Designing a Minibinder Against Aminopeptidase N

A surface that mixes aromatic rings with acidic and basic side chains poses a chemical problem: a binder must cover the nonpolar patches without stripping water from charges that it leaves unpaired. The site considered here, on aminopeptidase N from Saccharospirillaceae, is such a surface.

The target sequence, possibly a single domain of the protein: MKRDKQRVEGEQWSEEKLREYLDFNTYDGTDRDFHCLYRAYTRMNETTFAQFVELFKREGRNLNATNKEGQTLADLIRQHRQSQDYLNSLV

The starting binder, a helical protein of 86 residues: SLSMLKRARRKLAYNIRRVERYLRTYSKNRLLAKEVLRWLRAMYAHVTKMIEKIGEESEEEIEKIVEDVELNLENNPFLKDFPPLQ

The two are predicted to dock like this:
């Protein structure tokens, strides 16, 4: 059995912890919806990210928000090797 | 806690230079590198403001920010793909 050294111990986030990721400030004028999605992507495994995206949608937030260059989170991570399961959540 | 903020800022500064060098040297992954750089610069500015206003933030708030910065620097999949400065 292969040990998972990243997100170990069946990383389960409470709703309270997930909700913390809805409220990040941007300190440079970047769209908050984009930034919150970016922060979630950098900290969550694929399963947790899917849970976050469901919460994000329930809160009426914009999955297609863009950074200042006009790119969505999907645009940024599409070329990242380990992104496929995350991309499936962003559809 | 002032020393914690300064340590976090030094780590941010190191990684800013690392990504800036990457952008000058390589043509791959530029979209990812630019977004990483944007975040690093934003957080660097925020930590700098916290240092300048030391005493206005609770110890708990300071520790939260420092931990967030350090975890993001260690666990950010985008940063793992960039070569070190050395």
């Amino acid at each position: 059995m292969k040990r998972d050294k990243q997100r170990v111990e069946g990383e389960q986030w409470s709703e309270e912890k997930l909700r913390e990721y809805l409220d990040f400030n941007t300190y440079d004028g970047t769209d908050r919806d984009f930034h919150c999605l970016y922060r979630a992507y950098t900290r969550m495994n694929e399963t947790t990210f899917a849970q976050f995206v469901e919460l994000f949608k329930r809160e009426g937030r914009n999955l297609n928000a863009t950074n200042k260059e006009g790119q969505t989170l999907a645009d940024l991570i599409r070329q990242h090797r380990q992104s496929q399961d995350y991309l499936n959540s962003l559809v | 806690s002032l020393s914690m903020l300064k340590r976090a800022r030094r780590k941010l500064a190191y990684n800013i230079r690392r990504v800036e060098r990457y952008l000058r040297t390589y043509s791959k992954n530029r979209l990812l590198a630019k977004e990483v750089l944007r975040w690093l610069r934003a957080m660097y500015a925020h930590v700098t403001k916290m240092i300048e206003k030391i005493g206005e933030e609770s110890e708990e708030e300071i520790e939260k920010i420092v931990e967030d910065v350090e975890l993001n620097l260690e666990n950010n999949p985008f940063l793992k793909d960039f070569p070190p400065l050395q």

All structures and binding effects described here are computed, not measured. In the starting model, the binder's second helix runs past target Y27, D28, Y38 and L76, its third meets target R39 and T42, and its fourth lies against target Y41 and H80. Each variant applies swaps to the current lead, the best binder so far.

1. The A42→H/D68→K variant makes a predicted interaction that loses strength against the starting design. Binder A42, in the second helix, rests against target D28, while binder D68, in the third, forms a salt bridge with target R39. Histidine may crowd the first site and lysine may be repelled at the second, but the variant has no reliable modelled placement to show either. Both swaps are dropped.

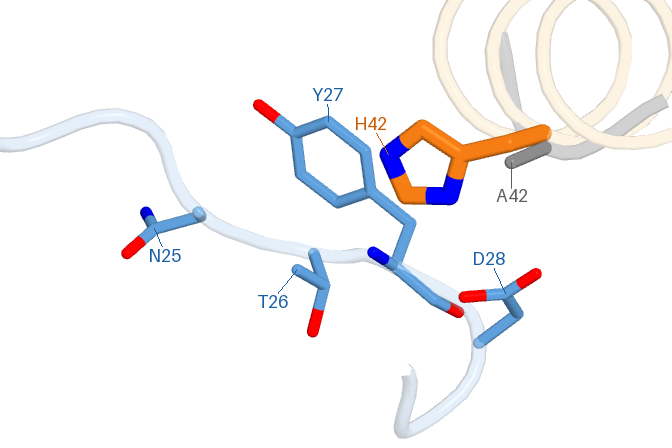
A42→H laid onto the earlier design's pose, with the old side chain gray, the new one orange, and target N25, T26, Y27 and D28 blue. These views use one predicted model apiece and draw its polar contacts as dashes; the text follows the consensus of the predictions, so the two can differ.

2. If the binder acquires D68→W/N72→V, the complex is expected to be less stable. These third-helix swaps remove the groups that pair with target R39 and hydrogen-bond to target T42. Nonpolar replacements plausibly leave those partners unsatisfied, although the new binding geometry is uncertain. The starting design remains the current lead.

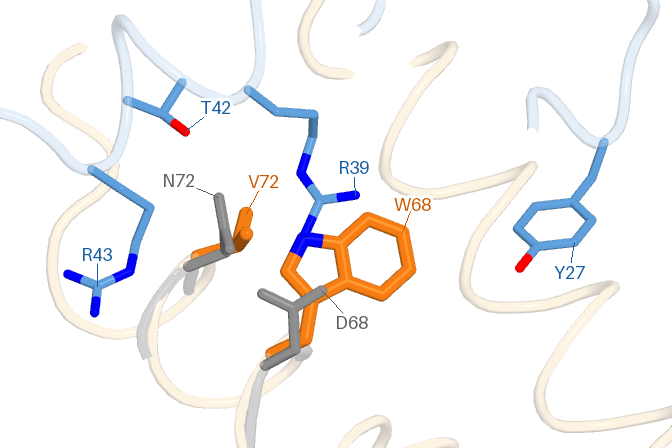
D68→W/N72→V laid onto the earlier design's pose, beside target Y27, R39, T42 and R43.

3. In the H46→L/D81→S variant, predicted recognition of the target is poorer. Binder H46, in the second helix, lies against target Y27, and binder D81, in the fourth, hydrogen-bonds to target H80. Leucine lacks a flat ring and serine has less reach than aspartate, so either could be responsible. The new contacts cannot be assigned with confidence, and neither swap is kept.

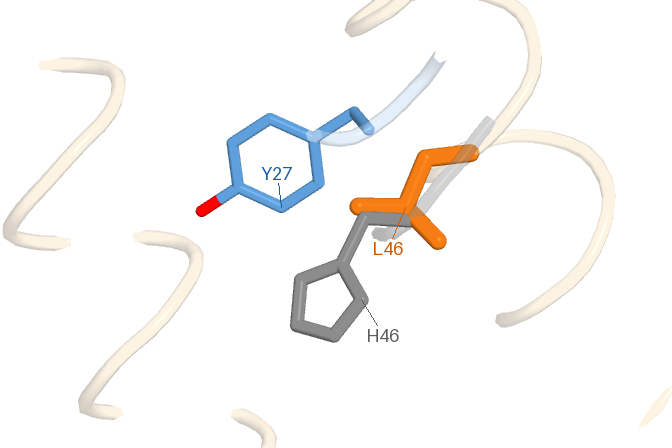
H46→L beside target Y27.

4. After R38→E/M43→L, the binder is predicted to bind more loosely. In the second helix, binder R38 forms a salt bridge with target D28 and a hydrogen bond with target T30, while binder M43 touches target Y27. Placing one carboxylate beside another is a likely cost, but the swaps come together and yield no trustworthy model of the complex. Both are set aside.

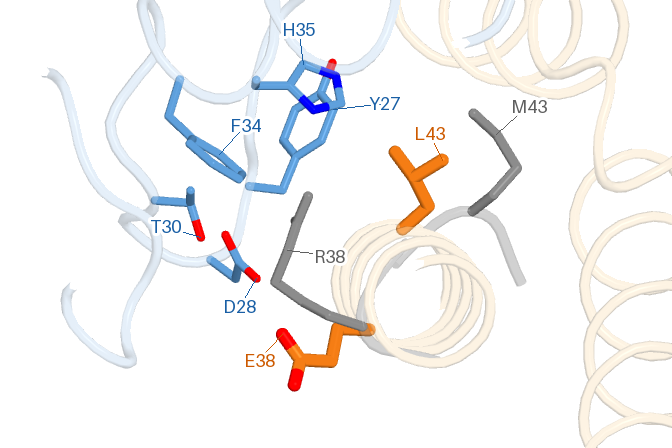
R38→E/M43→L with target Y27, D28, T30, F34 and H35.

5. In this binder, W39→Q boosts predicted binding. The tryptophan, in the second helix, rests against target Y38. Glutamine keeps that contact and adds a hydrogen bond to target H35, while binder L71 comes to lie against target R43. A slimmer, polar side chain seems to suit this partly polar spot. The variant becomes the current lead.

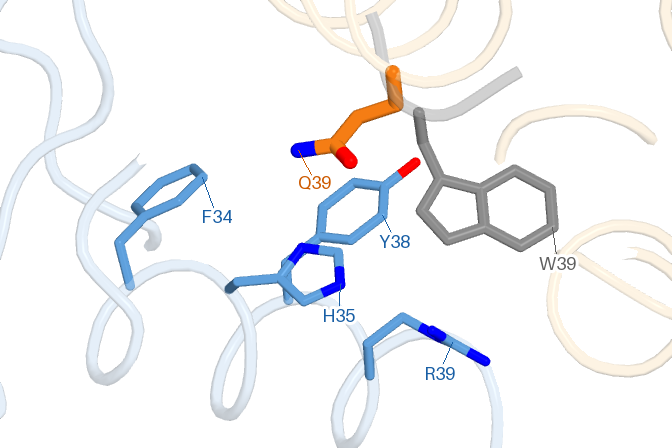
W39→Q with target F34, H35, Y38 and R39.

6. The L71→E variant roughly keeps the predicted interaction strength of the current lead. Glutamate preserves leucine's third-helix contact with target R43 and adds salt bridges to target R39 and R43, but binder N76 leaves target T42. That loss, or the cost of dehydrating the charges, may cancel the benefit of the new pairs. Leucine stays.

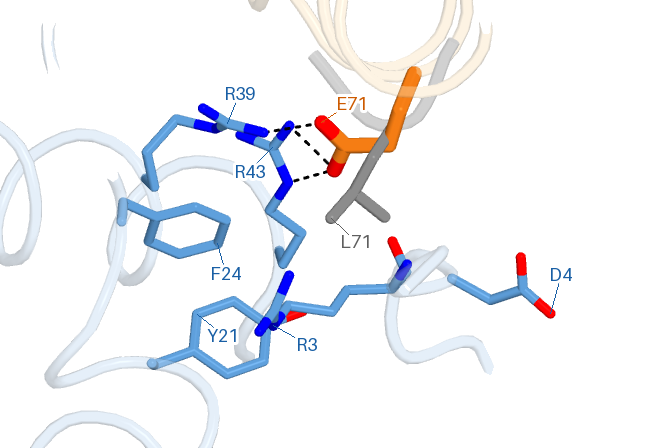
L71→E with target residues including Y21, F24, R39 and R43.

7. If the binder takes on I65→L, the complex is expected to be about as stable as before. Isoleucine, in the third helix, sits against target Y27, whereas leucine only grazes it. This contact therefore appears to contribute little, and the swap is not retained.

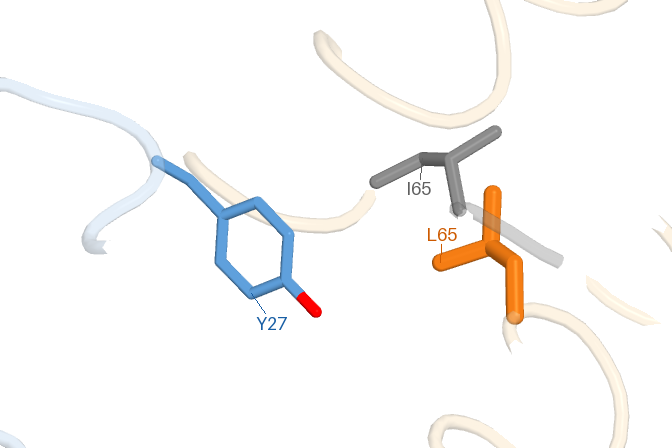
I65→L beside target Y27.

8. In the Q39→N/N72→G variant, predicted recognition is far better. Binder N39 still lies against target Y38 but lacks glutamine's hydrogen bond to target H35. Binder N72 only brushes target R39, and its replacement brushes target T42 and R43. The whole binder shifts, gaining backbone hydrogen bonds between binder L32 and target Q79 and between binder D68 and target R43, although binder A42 and P77 each lose a contact. Smaller side chains may permit this new seating, but neither swap can be credited alone. Both enter the current lead.

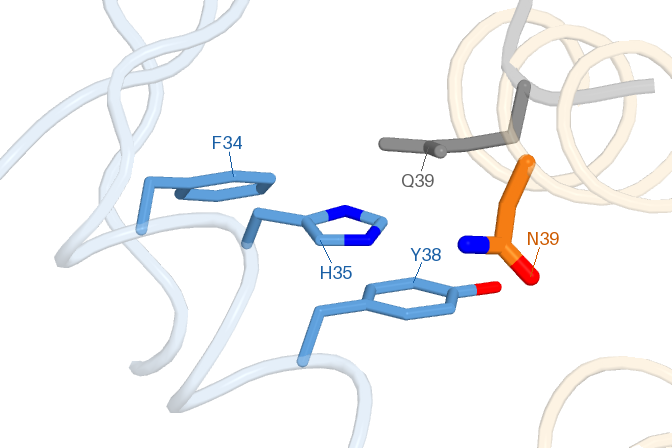
Q39→N with target F34, H35 and Y38.

9. The swap M43→E strengthens predicted binding. Methionine now scarcely reaches target R43, whereas glutamate forms a salt bridge with it and lies along target R39. In the third helix, binder E67 also pairs with target K17, and binder D68 hydrogen-bonds to target Y21. An acid plausibly complements the neighboring arginines better than a neutral chain does. The swap is carried forward.

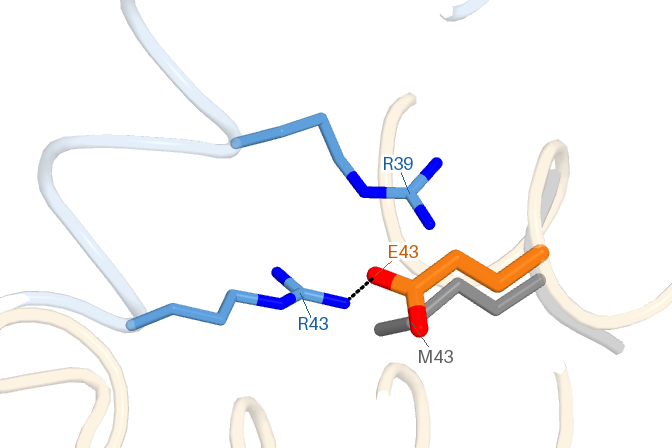
M43→E with target R39 and R43.

10. The interaction made by the I65→F variant has about the same computed strength as that of the current lead. Neither residue at this position holds a steady contact with the target. Elsewhere, binder E43 gains a salt bridge to target R39 as binder E67 loses its own to target K17, perhaps an even trade. The lead is unchanged.

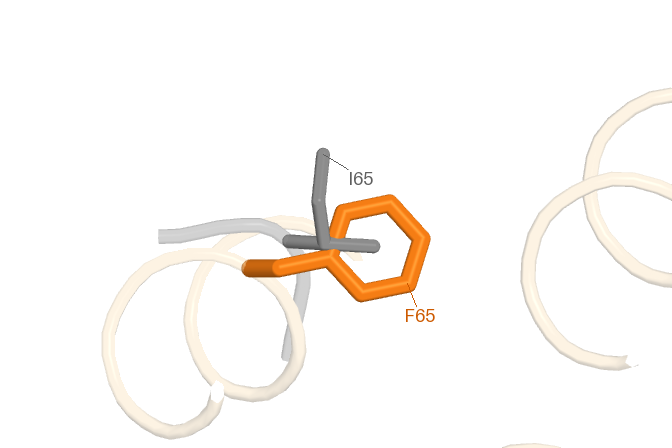
I65→F, with no target residue close enough to be drawn.

11. With L32→Q/E35→I in the binder, the complex is expected to be less stable. In the second helix, binder L32 nestles against target L76, Q79 and H80, while binder E35 contacts target F34, Y38 and L76 and hydrogen-bonds to target N67. Glutamine merely skims target H80, and isoleucine retains only target L76. Binder R38 also loses its hold on target D28 and T30. Both packing and polar anchoring seem to suffer, and the pair is discarded.

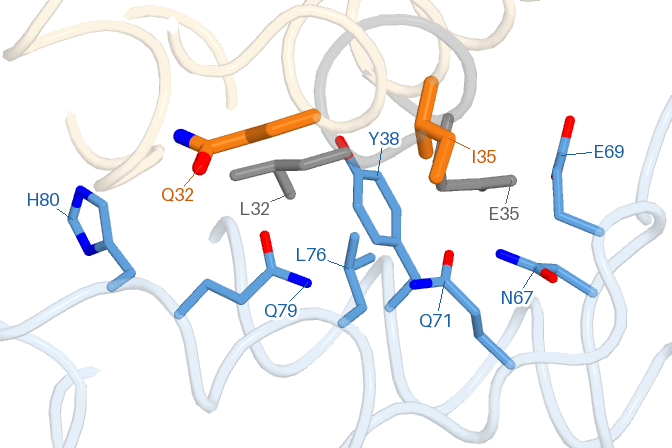
L32→Q/E35→I with target residues including Y38, N67, L76, Q79 and H80.

12. In the E35→D/R38→P variant, predicted recognition is far poorer. Aspartate preserves the hydrogen bond to target N67 but no longer reaches target F34. Proline gives up all of arginine's contacts, including the salt bridge to target D28 and hydrogen bonds to target T30 and H35. Lacking a backbone amide hydrogen, it may also distort the second helix, although its share of the loss is not isolated. Neither swap survives.

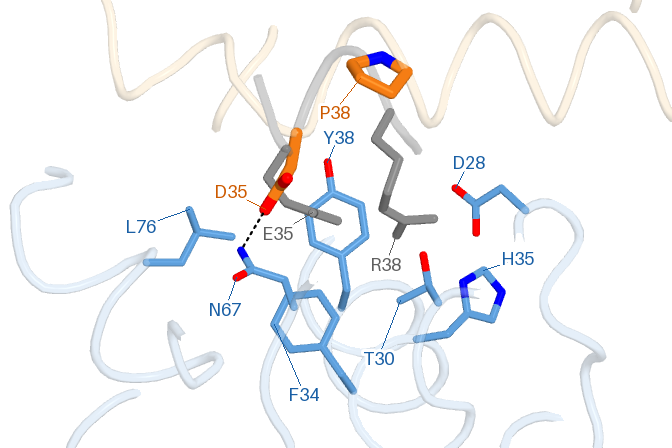
E35→D/R38→P with target residues including D28, T30, F34, H35 and N67.

13. After E35→K/H46→L, the binder is expected to bind far more loosely. Lysine abandons the glutamate's site among target F34, Y38, N67 and L76, meeting target E69 and hydrogen-bonding to target Q71 instead. Leucine loses histidine's contact with target Y27. The new contacts apparently cannot repay these losses along the second helix, and the current lead stands.

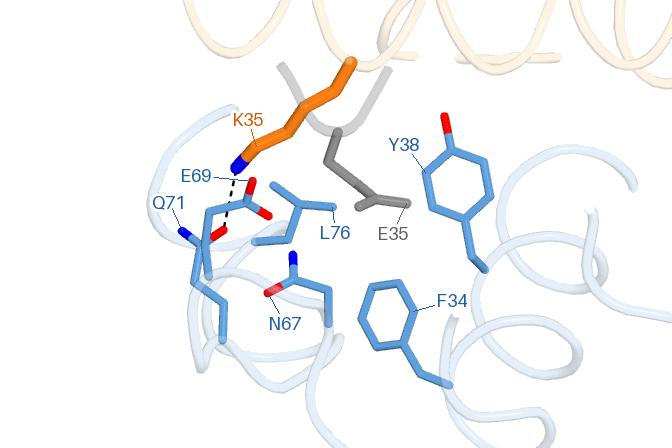
E35→K with target F34, Y38, N67, E69, Q71 and L76.

14. Applied to the current lead, L71→E reduces predicted binding. Leucine now lies against target W13 as well as R43, whereas glutamate finds no lasting partner, and binder E67 loses its salt bridge to target K17. The same swap is neutral in variant 6, where glutamate pairs with arginines. The intervening changes seem to have given this position surroundings that favor a nonpolar chain, so leucine is retained.

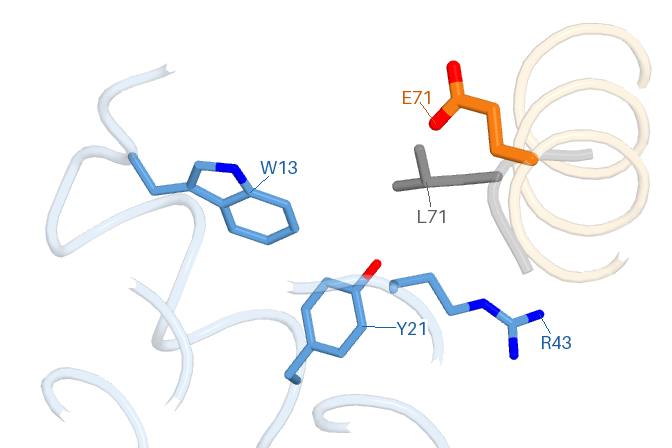
L71→E with target W13, Y21 and R43.

15. The modelled interaction of the E35→Y/K64→Y variant loses strength against the current lead. Binder Y35 touches target F34, Y38 and N67 but lacks glutamate's hydrogen bond. In the third helix, binder position 64 trades a salt bridge with target E20 for contact with target F24. Binder R38 also loses hydrogen bonds to target T30 and H35. Aromatic bulk appears a poor substitute for these polar links, and both swaps are dropped.

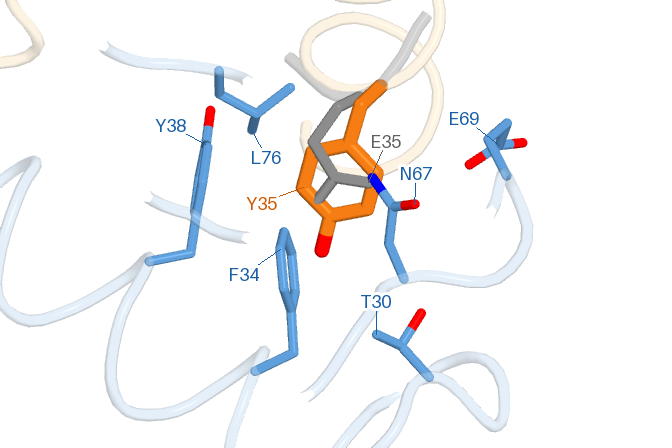
E35→Y with target residues including F34, Y38, N67 and L76.

16. If the binder acquires E35→M/N75→W, the complex is predicted to be far less stable. Methionine stays against target Y38 and L76 but loses target F34 and the bond to target N67. Binder N75, in the third helix, lightly touches target T42 and R43, while tryptophan meets target K5 instead. Binder L32 and R38 part from target L76 and T30, respectively. The missing anchor, the added bulk or both may be responsible. Neither swap is kept.

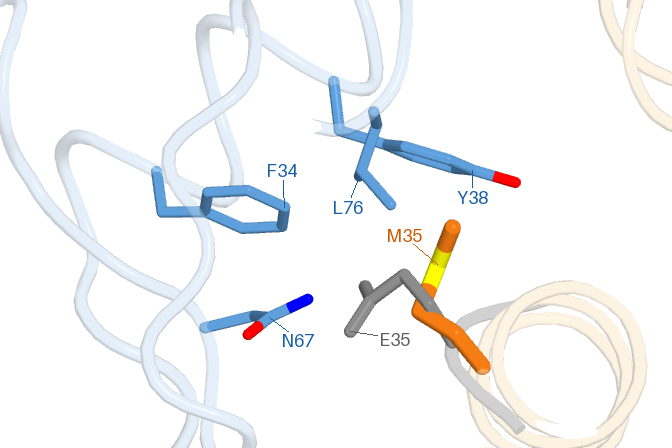
E35→M with target F34, Y38, N67 and L76.

17. In the P77→Y variant, computed recognition of the target is poorer. Proline, in the fourth helix, fits against target Y41 and makes a backbone hydrogen bond with target H80. Tyrosine makes only glancing contact with target Y41, H80, R81 and Y86, and binder F78 leaves target T42. The compact, rigid ring probably sets a local shape that tyrosine cannot reproduce. Proline stays.

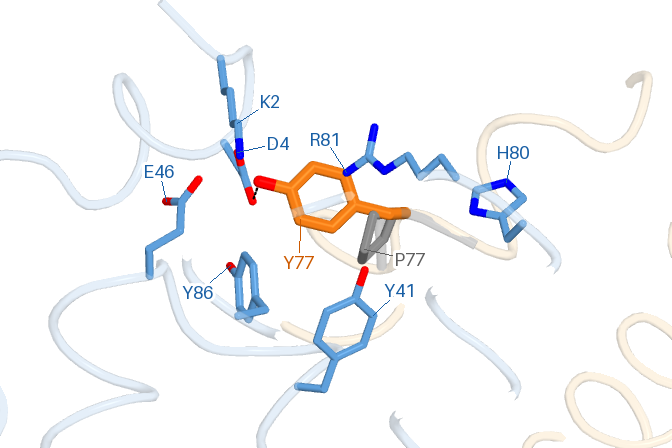
P77→Y with target residues including Y41, H80, R81 and Y86.

18. After I65→F/F82→I, the binder is predicted to bind more tightly. Neither position, in the third helix and a loop respectively, steadily touches the target before or after, so direct contacts do not explain the gain. Elsewhere, binder N29, L32 and N75 gain contacts with target H80, I77 and R43, respectively, while binder L31 and R38 lose some packing. Because I65→F alone is neutral in variant 10, F82→I seems to matter, either by itself or together with F65. Both swaps are carried forward.

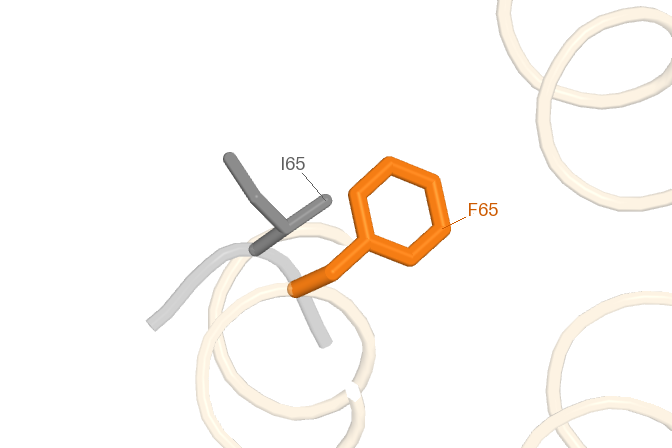
I65→F, with no target residue near enough to appear.

Variant 18 is the best design overall, with predicted binding far better than that of the start. It carries W39→N/M43→E/I65→F/N72→G/F82→I.

Its sequence: SLSMLKRARRKLAYNIRRVERYLRTYSKNRLLAKEVLRNLRAEYAHVTKMIEKIGEESEEEIEKFVEDVELGLENNPFLKDIPPLQ

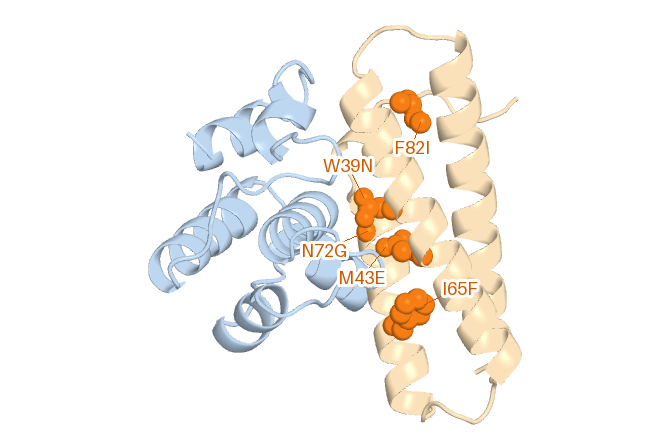
The final complex, with the target pale blue, the binder pale orange, and side chains that differ from the start as orange spheres.

The predictions favor a binder that matches the target's charges locally and packs closely between them. On the binder's second helix, this means nonpolar L32 against target L76, I77 and H80, and glutamate at 35 reaching past target F34 and Y38 to N67. It also means binder R38 opposite target D28, a modest amide at binder 39 against target Y38, an acid at binder 43 facing target R43, and binder H46 against target Y27. Support for binder positions 32, 35, 38 and 46 comes only from paired swaps, although every variant that replaces E35 fares worse.

Farther along, the favored design pairs binder K64 with target E20, binder D68 with target R39 and R43, and binder D81 with target H80. It keeps leucine at binder 71 against target R43 and proline at binder 77 against target Y41. Binder G72 is favored in company with N39, and I82 in company with F65. The predictions argue against reversing matched charges, putting proline within the second helix, and trading polar anchors or the compact binder P77 for bulky or greasy side chains.